The starting design is a 122-residue nanobody directed at a bacterial UPF0033 domain-containing protein. All structures and binding outcomes here are computed predictions, and none comes from an assay.

Target sequence: MDIRAHVCPMTWVRVKLALERVDSGALLEVLLRGDEPLRNIPRSAAGEGHELVSSGPGHADGEHRLVLRKKR

Starting design: QWQLVESGGGLVQAGGSLRLSCTASGFTFSDYAMGWYRQTAGNEREWVAFIDEGGSTKYADSVKGRFTISRDNAKNTVYLQMNSLKPEDTAVYYCATVLYYDGDIIITIHNWGQGTPVTVSS

Residues are numbered sequentially along each chain, not by an antibody scheme. The binder's CDR3 loop runs alongside a target strand: its D104, I106, T108 and H110 form backbone hydrogen bonds with target R33, L31, E29 and L27, respectively. Between them, binder I105 rests on target T11 and V30, I107 on target R14, V15, A18, L28 and V30, and I109 on target V22. Binder Y32, L99 and Y100 meet the target helix carrying R14 and R21, while framework residue E44 forms a salt bridge with target R65.

## Step 1: position 110

Is H to A at position 110 expected to enhance or reduce affinity?

Result: It is expected to do neither, and the starting design remains the running best. Alanine keeps the backbone bond to target L27 and still touches L27, L28 and E29, losing only V67. The histidine ring therefore seems dispensable.

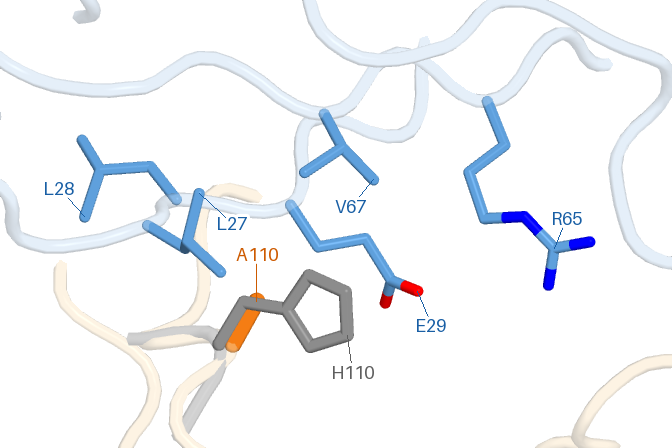
H to A at position 110, with the old side chain gray, the new one orange, and target L27, L28, E29, R65 and V67 blue. Throughout, dashed lines are the polar contacts of just the one model drawn; the description keeps to bonds found in a majority of the models.

## Step 2: positions 107 and 108

Suppose I to S at position 107 and T to P at position 108 are present. Is this a poorer binder?

Result: Yes, it is predicted to be far poorer, and both are dropped. The variant has no reliable placement on the target. Serine may be too small and polar for the largely hydrophobic patch under binder I107, and proline may disrupt backbone pairing with target E29. This step cannot separate the two.

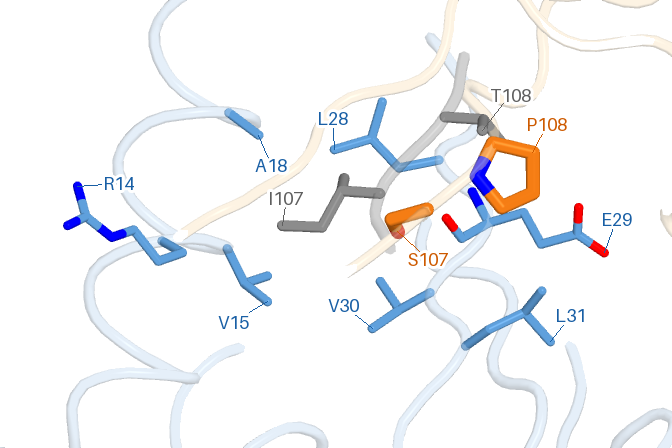
I to S at position 107 and T to P at position 108, laid onto the earlier pose near target V15, A18, L28, E29 and V30.

## Step 3: position 109

With I to Y at position 109, does the design bind more tightly or more loosely than the running best?

Result: More tightly, by prediction, so Y109 is carried forward. Isoleucine sits against target V22, whereas tyrosine only grazes V22, A26, L27 and L28. The ring may span more of this nonpolar surface, but such light contacts do not clearly explain the gain.

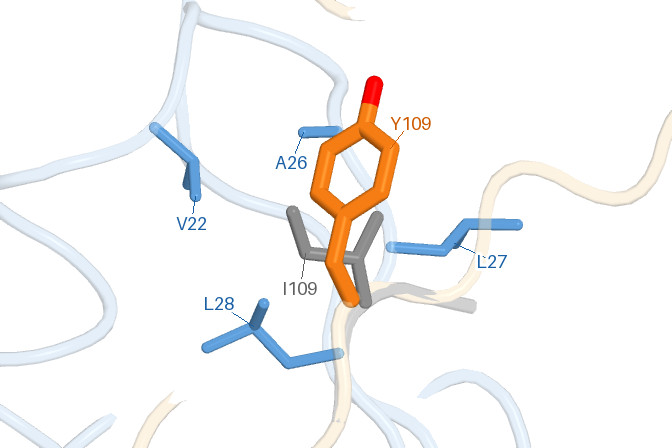
I to Y at position 109, beside target V22, A26, L27 and L28.

## Step 4: positions 103 and 105

What do G to M at position 103 and I to R at position 105 do to binding?

Result: They greatly weaken predicted binding and are dropped. Position 103 has no lasting target contact before or after. Binder R105 gains a hydrogen bond to target T11 and trades contact with V30 for L32. A long, charged side chain may fit poorly here, or the loop may need glycine's flexibility.

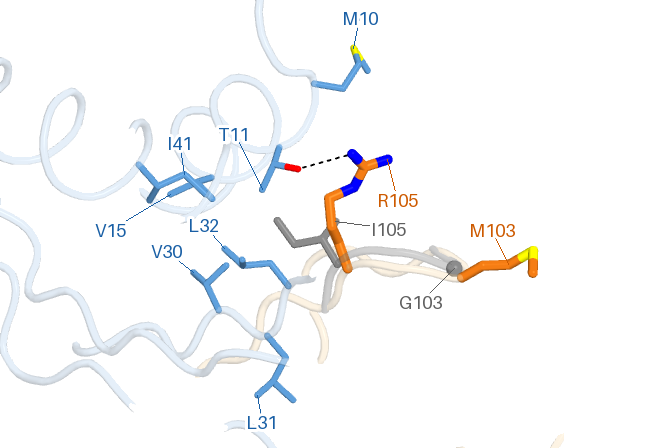
G to M at position 103 and I to R at position 105, with target T11, V30 and L32.

## Step 5: position 108

True or false: T to P at position 108 makes this a weaker binder.

Result: True, it is predicted to be much weaker, and T108 stays. No dependable bound arrangement emerges. Proline lacks an amide hydrogen and restricts the backbone, so it probably breaks the pairing with target E29. This mutation could account for the loss in step 2, leaving the serine's effect unknown.

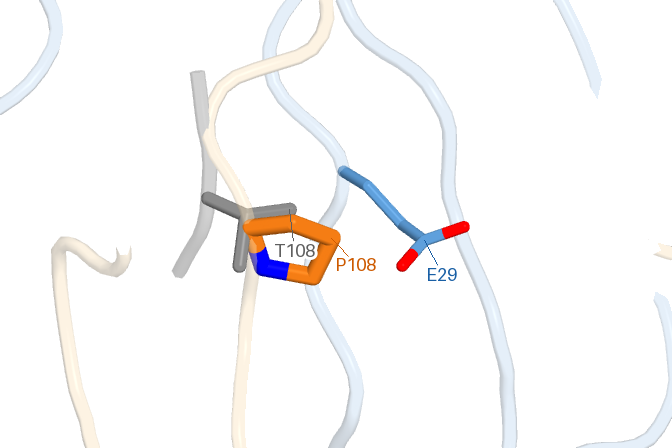
T to P at position 108, laid onto the earlier pose beside target E29.

## Step 6: position 108

Does T to R at position 108 raise binding?

Result: It doesn't; computed binding is flat, and the running best is unchanged. Arginine keeps the backbone bond to target E29 and adds packing and a salt bridge there, while binder Y109 settles against target A26. Desolvating the charges and ordering a flexible side chain may cancel the benefit.

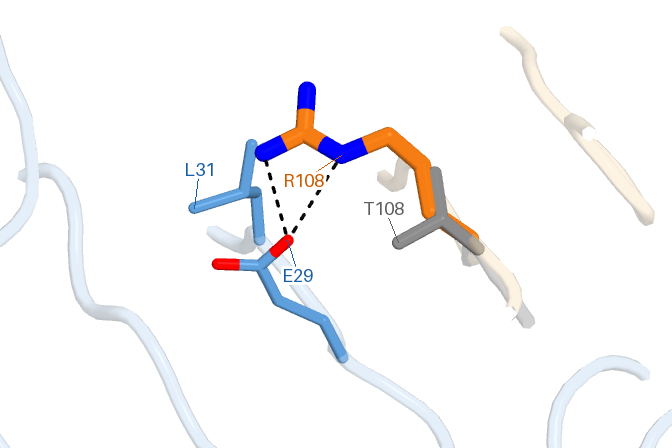
T to R at position 108, beside target E29 and L31.

## Step 7: positions 105 and 106

Are I to D at position 105 and I to W at position 106 expected to enhance or reduce affinity?

Result: Together they are expected to do neither, and they are not kept. Binder D105 leaves target T11 and V30, instead hydrogen-bonding to the M10 backbone and touching L32. Binder W106 keeps the backbone bond to target L31 and also leans on that residue.

Elsewhere, binder Y100 and I107 reach target M10 and binder T108 adds a hydrogen bond to target E29, but binder L99 loses its bond to target R21. Gains and losses may balance.

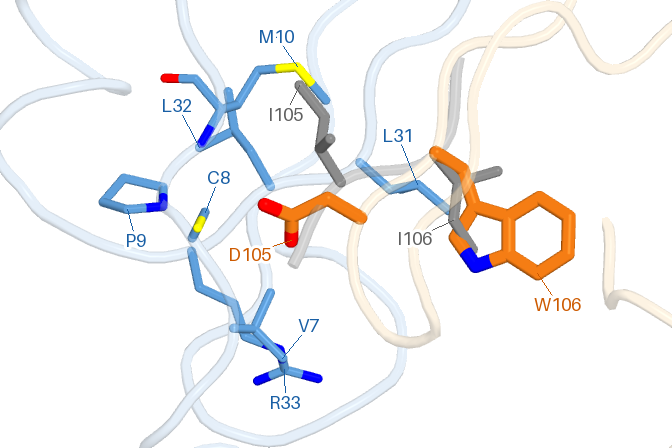
I to D at position 105 and I to W at position 106, near target M10, L31, L32 and R33.

## Step 8: positions 105 and 107

Suppose the binder carries I to N at position 105 and I to W at position 107. Does it become a poorer binder?

Result: Yes, a far poorer one as modelled, so both isoleucines stay. The variant cannot be placed with confidence. Tryptophan may be too bulky for the space binder I107 fills between the target's helix and strand, though asparagine could also contribute.

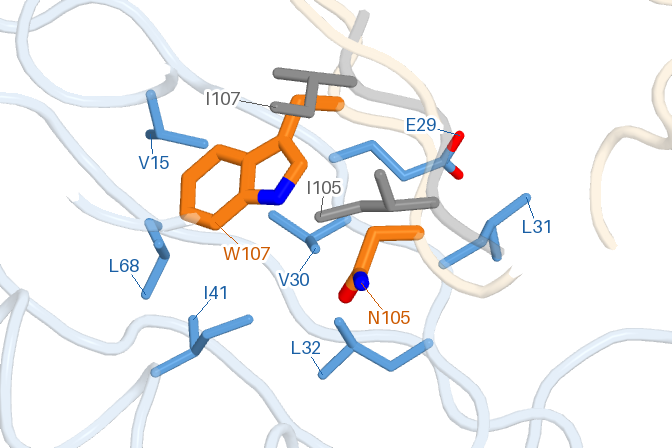
I to N at position 105 and I to W at position 107, with target V15, V30, L32 and I41.

## Step 9: positions 106 and 110

With I to M at position 106 and H to Y at position 110, is binding tighter or looser than in the running best?

Result: It is predicted to be tighter, and both join Y109 in the running best. The backbone bonds to target L31 and L27 persist. Binder H110 touches only target L27 and L28 in the preceding best, while Y110 also covers E29 and V67.

Binder D31 gains a backbone hydrogen bond to target R21, and binder E44 gains one to target H59 along with contact at G58. The larger ring is a plausible contributor, but neither mutation is tested alone.

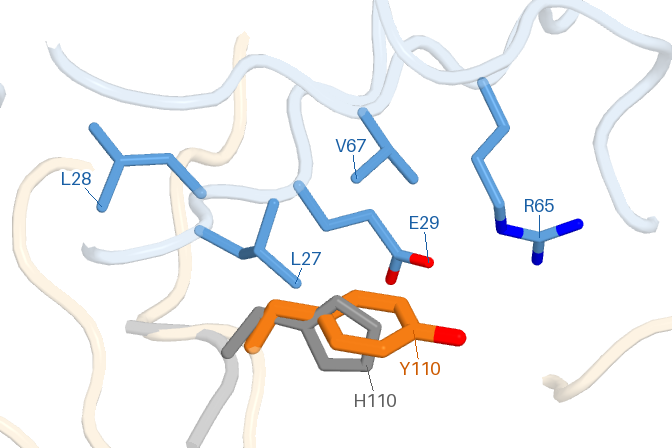
H to Y at position 110, beside target L27, L28, E29, R65 and V67.

## Step 10: position 108

What does T to G at position 108 do to binding?

Result: It sharply weakens computed binding and is dropped. The backbone bond to target E29 survives and binder M106 gains contact with target L31, but the new contacts of binder D31 and E44 disappear. Glycine's flexibility probably destabilizes a strand shape that both threonine and arginine support.

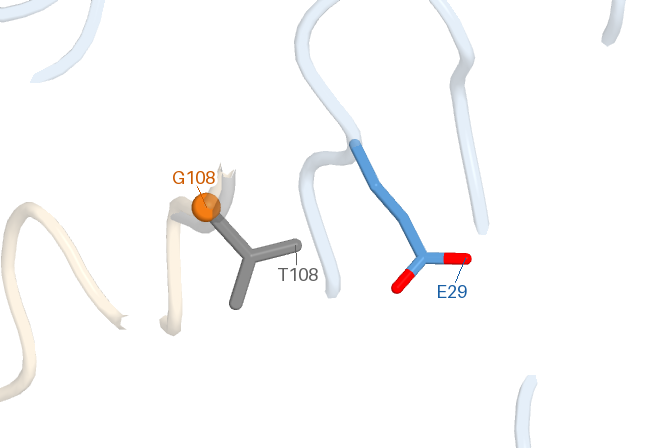
T to G at position 108, beside target E29.

## Step 11: position 105

True or false: I to V at position 105 makes this a weaker binder.

Result: False; predicted binding barely shifts, and I105 stays. Valine, one carbon smaller, still touches target T11 but no longer reaches V30. As in step 7, that contact appears dispensable.

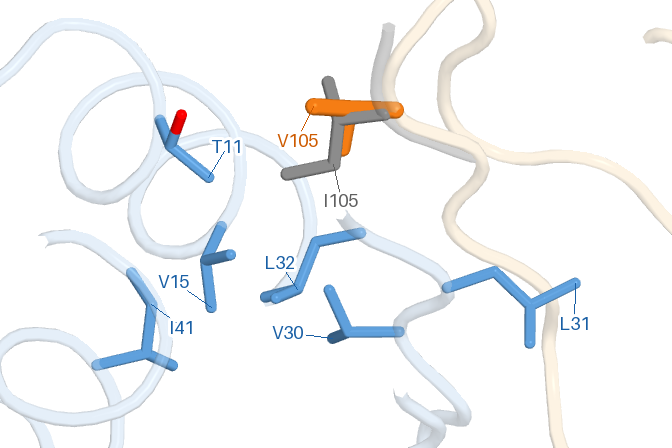
I to V at position 105, near target T11, V15, V30 and L32.

## Step 12: positions 100 and 109

Do Y to F at position 100 and Y to V at position 109 raise binding?

Result: They don't; they lower predicted binding and are dropped. Binder F100 still lies against target R14 but lacks the hydroxyl to hydrogen-bond with it. Binder Y109 by now rests on target V22 and A26, whereas valine only brushes V22, L27 and L28. Binder E44 also loses its bond to target H59, and binder W112 its contact with target E29. Either mutation could be responsible.

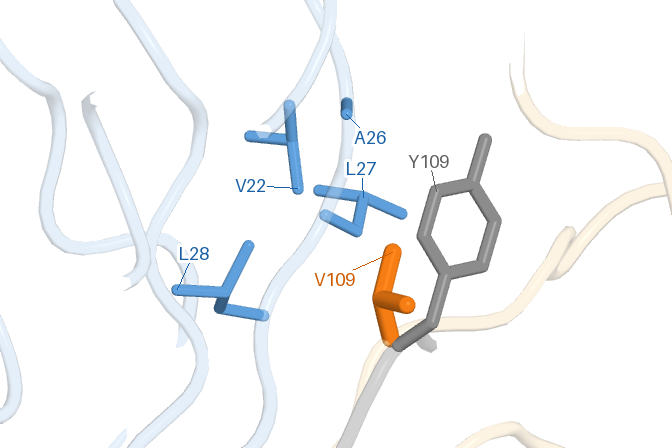
Y to V at position 109, beside target V22, A26, L27 and L28.

## Step 13: position 109

Is Y to F at position 109 expected to enhance or reduce affinity?

Result: It is expected to reduce it, so Y109 stays. The ring keeps target A26 but exchanges V22 for L28. Binder W2 picks up target R21 and D23, and binder D104 pairs with target R33, while binder D31 and E44 lose their step 9 contacts. Tyrosine's hydroxyl has no evident bonding partner on the target, so it may instead influence how the ring and loop sit.

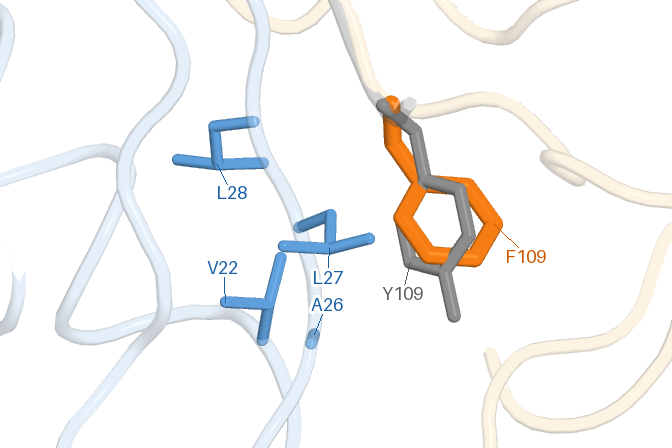
Y to F at position 109, beside target V22, A26, L27 and L28.

## Step 14: positions 100 and 106

Suppose Y to W at position 100 and M to L at position 106 are present. Is this a poorer binder?

Result: Yes, it is predicted to be poorer, and neither is kept. Binder W100 touches target R14 without tyrosine's hydrogen bond. Binder L106 keeps the backbone bond to target L31 and adds packing there. The missing R14 bond echoes step 12 and may explain the loss, although neither step isolates it.

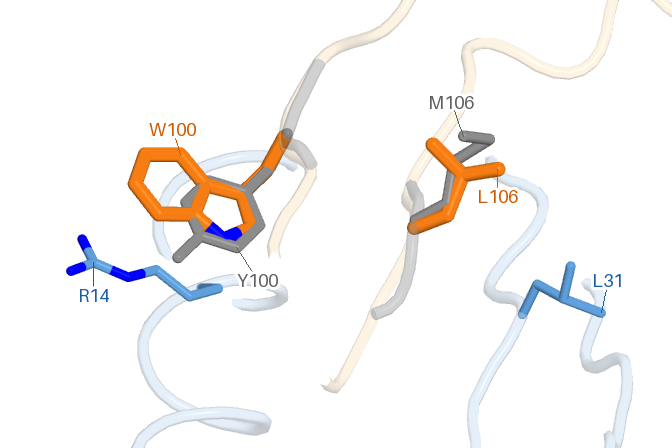
Y to W at position 100 and M to L at position 106, with target R14 and L31.

## Step 15: positions 99 and 108

With L to I at position 99 and T to R at position 108, does the design bind more tightly or more loosely?

Result: More loosely, by prediction, so the running best stands. Binder I99 keeps target A18 but loses L28 and the backbone bond to R21. Binder R108 again forms a salt bridge with target E29 and binder M106 touches target L31, but binder D31 and E44 lose their step 9 contacts. Arginine alone is neutral in step 6, which points to position 99, though that comparison uses an earlier design.

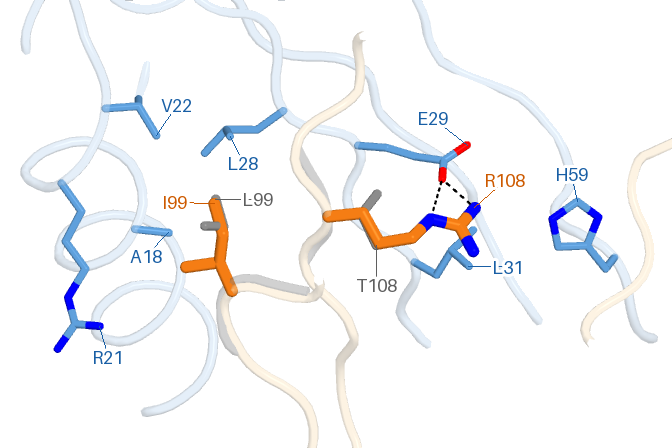
L to I at position 99 and T to R at position 108, with target A18, R21, L28 and E29.

## Step 16: position 107

What does I to V at position 107 do to binding?

Result: Nothing notable; predicted binding holds steady, and I107 stays. Valine gives up target R14 and V15 but retains A18, L28 and V30, which suggests that covering this hydrophobic core is enough.

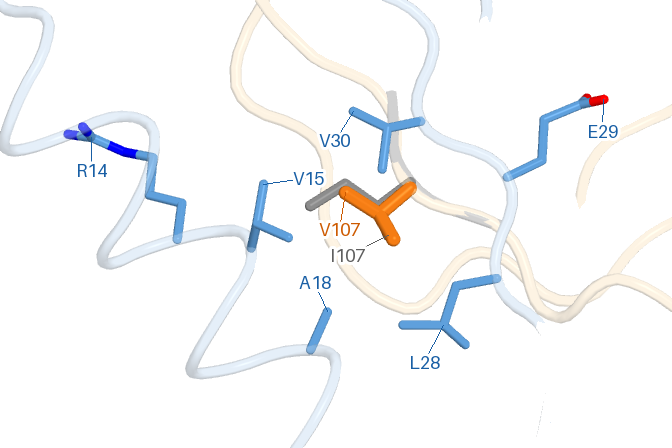
I to V at position 107, among target R14, V15, A18, L28 and V30.

## What the predictions favor

The overall best is the design from step 9: QWQLVESGGGLVQAGGSLRLSCTASGFTFSDYAMGWYRQTAGNEREWVAFIDEGGSTKYADSVKGRFTISRDNAKNTVYLQMNSLKPEDTAVYYCATVLYYDGDIMITYYNWGQGTPVTVSS

It carries I to M at position 106, I to Y at position 109 and H to Y at position 110. It is predicted to bind far better than the starting design, and its interface is modelled with confidence.

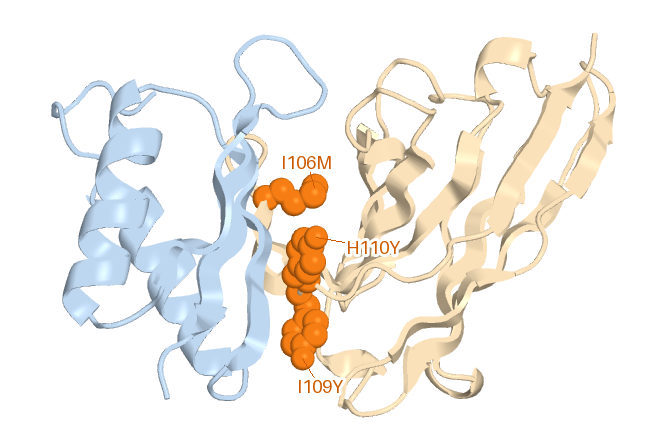
The whole final complex, with the target pale blue, the binder pale orange and the side chains that differ from the start as orange spheres.

The predictions favor a CDR3 strand whose positions 106, 108 and 110 pair with the backbone of target L31, E29 and L27. Threonine suits position 108, and an added salt bridge there brings no evident gain. Methionine at 106 and tyrosine at 110 are favored as a pair.

Around that strand, they favor a compact hydrophobic side chain, isoleucine or valine, at binder position 107, and tyrosine over isoleucine or phenylalanine at 109. Position 105 accepts isoleucine or valine, and even aspartate alongside W106. Paired mutations suggest keeping leucine at 99 against target A18 and L28, and tyrosine at 100 for its hydrogen bond to target R14. The binder's framework residues E44 and R45 add salt bridges to target R65 and E29, though their importance is untested.

The clearest things to avoid are proline or glycine at 108 and the combinations M103 with R105 and N105 with W107, all of which bring large predicted losses.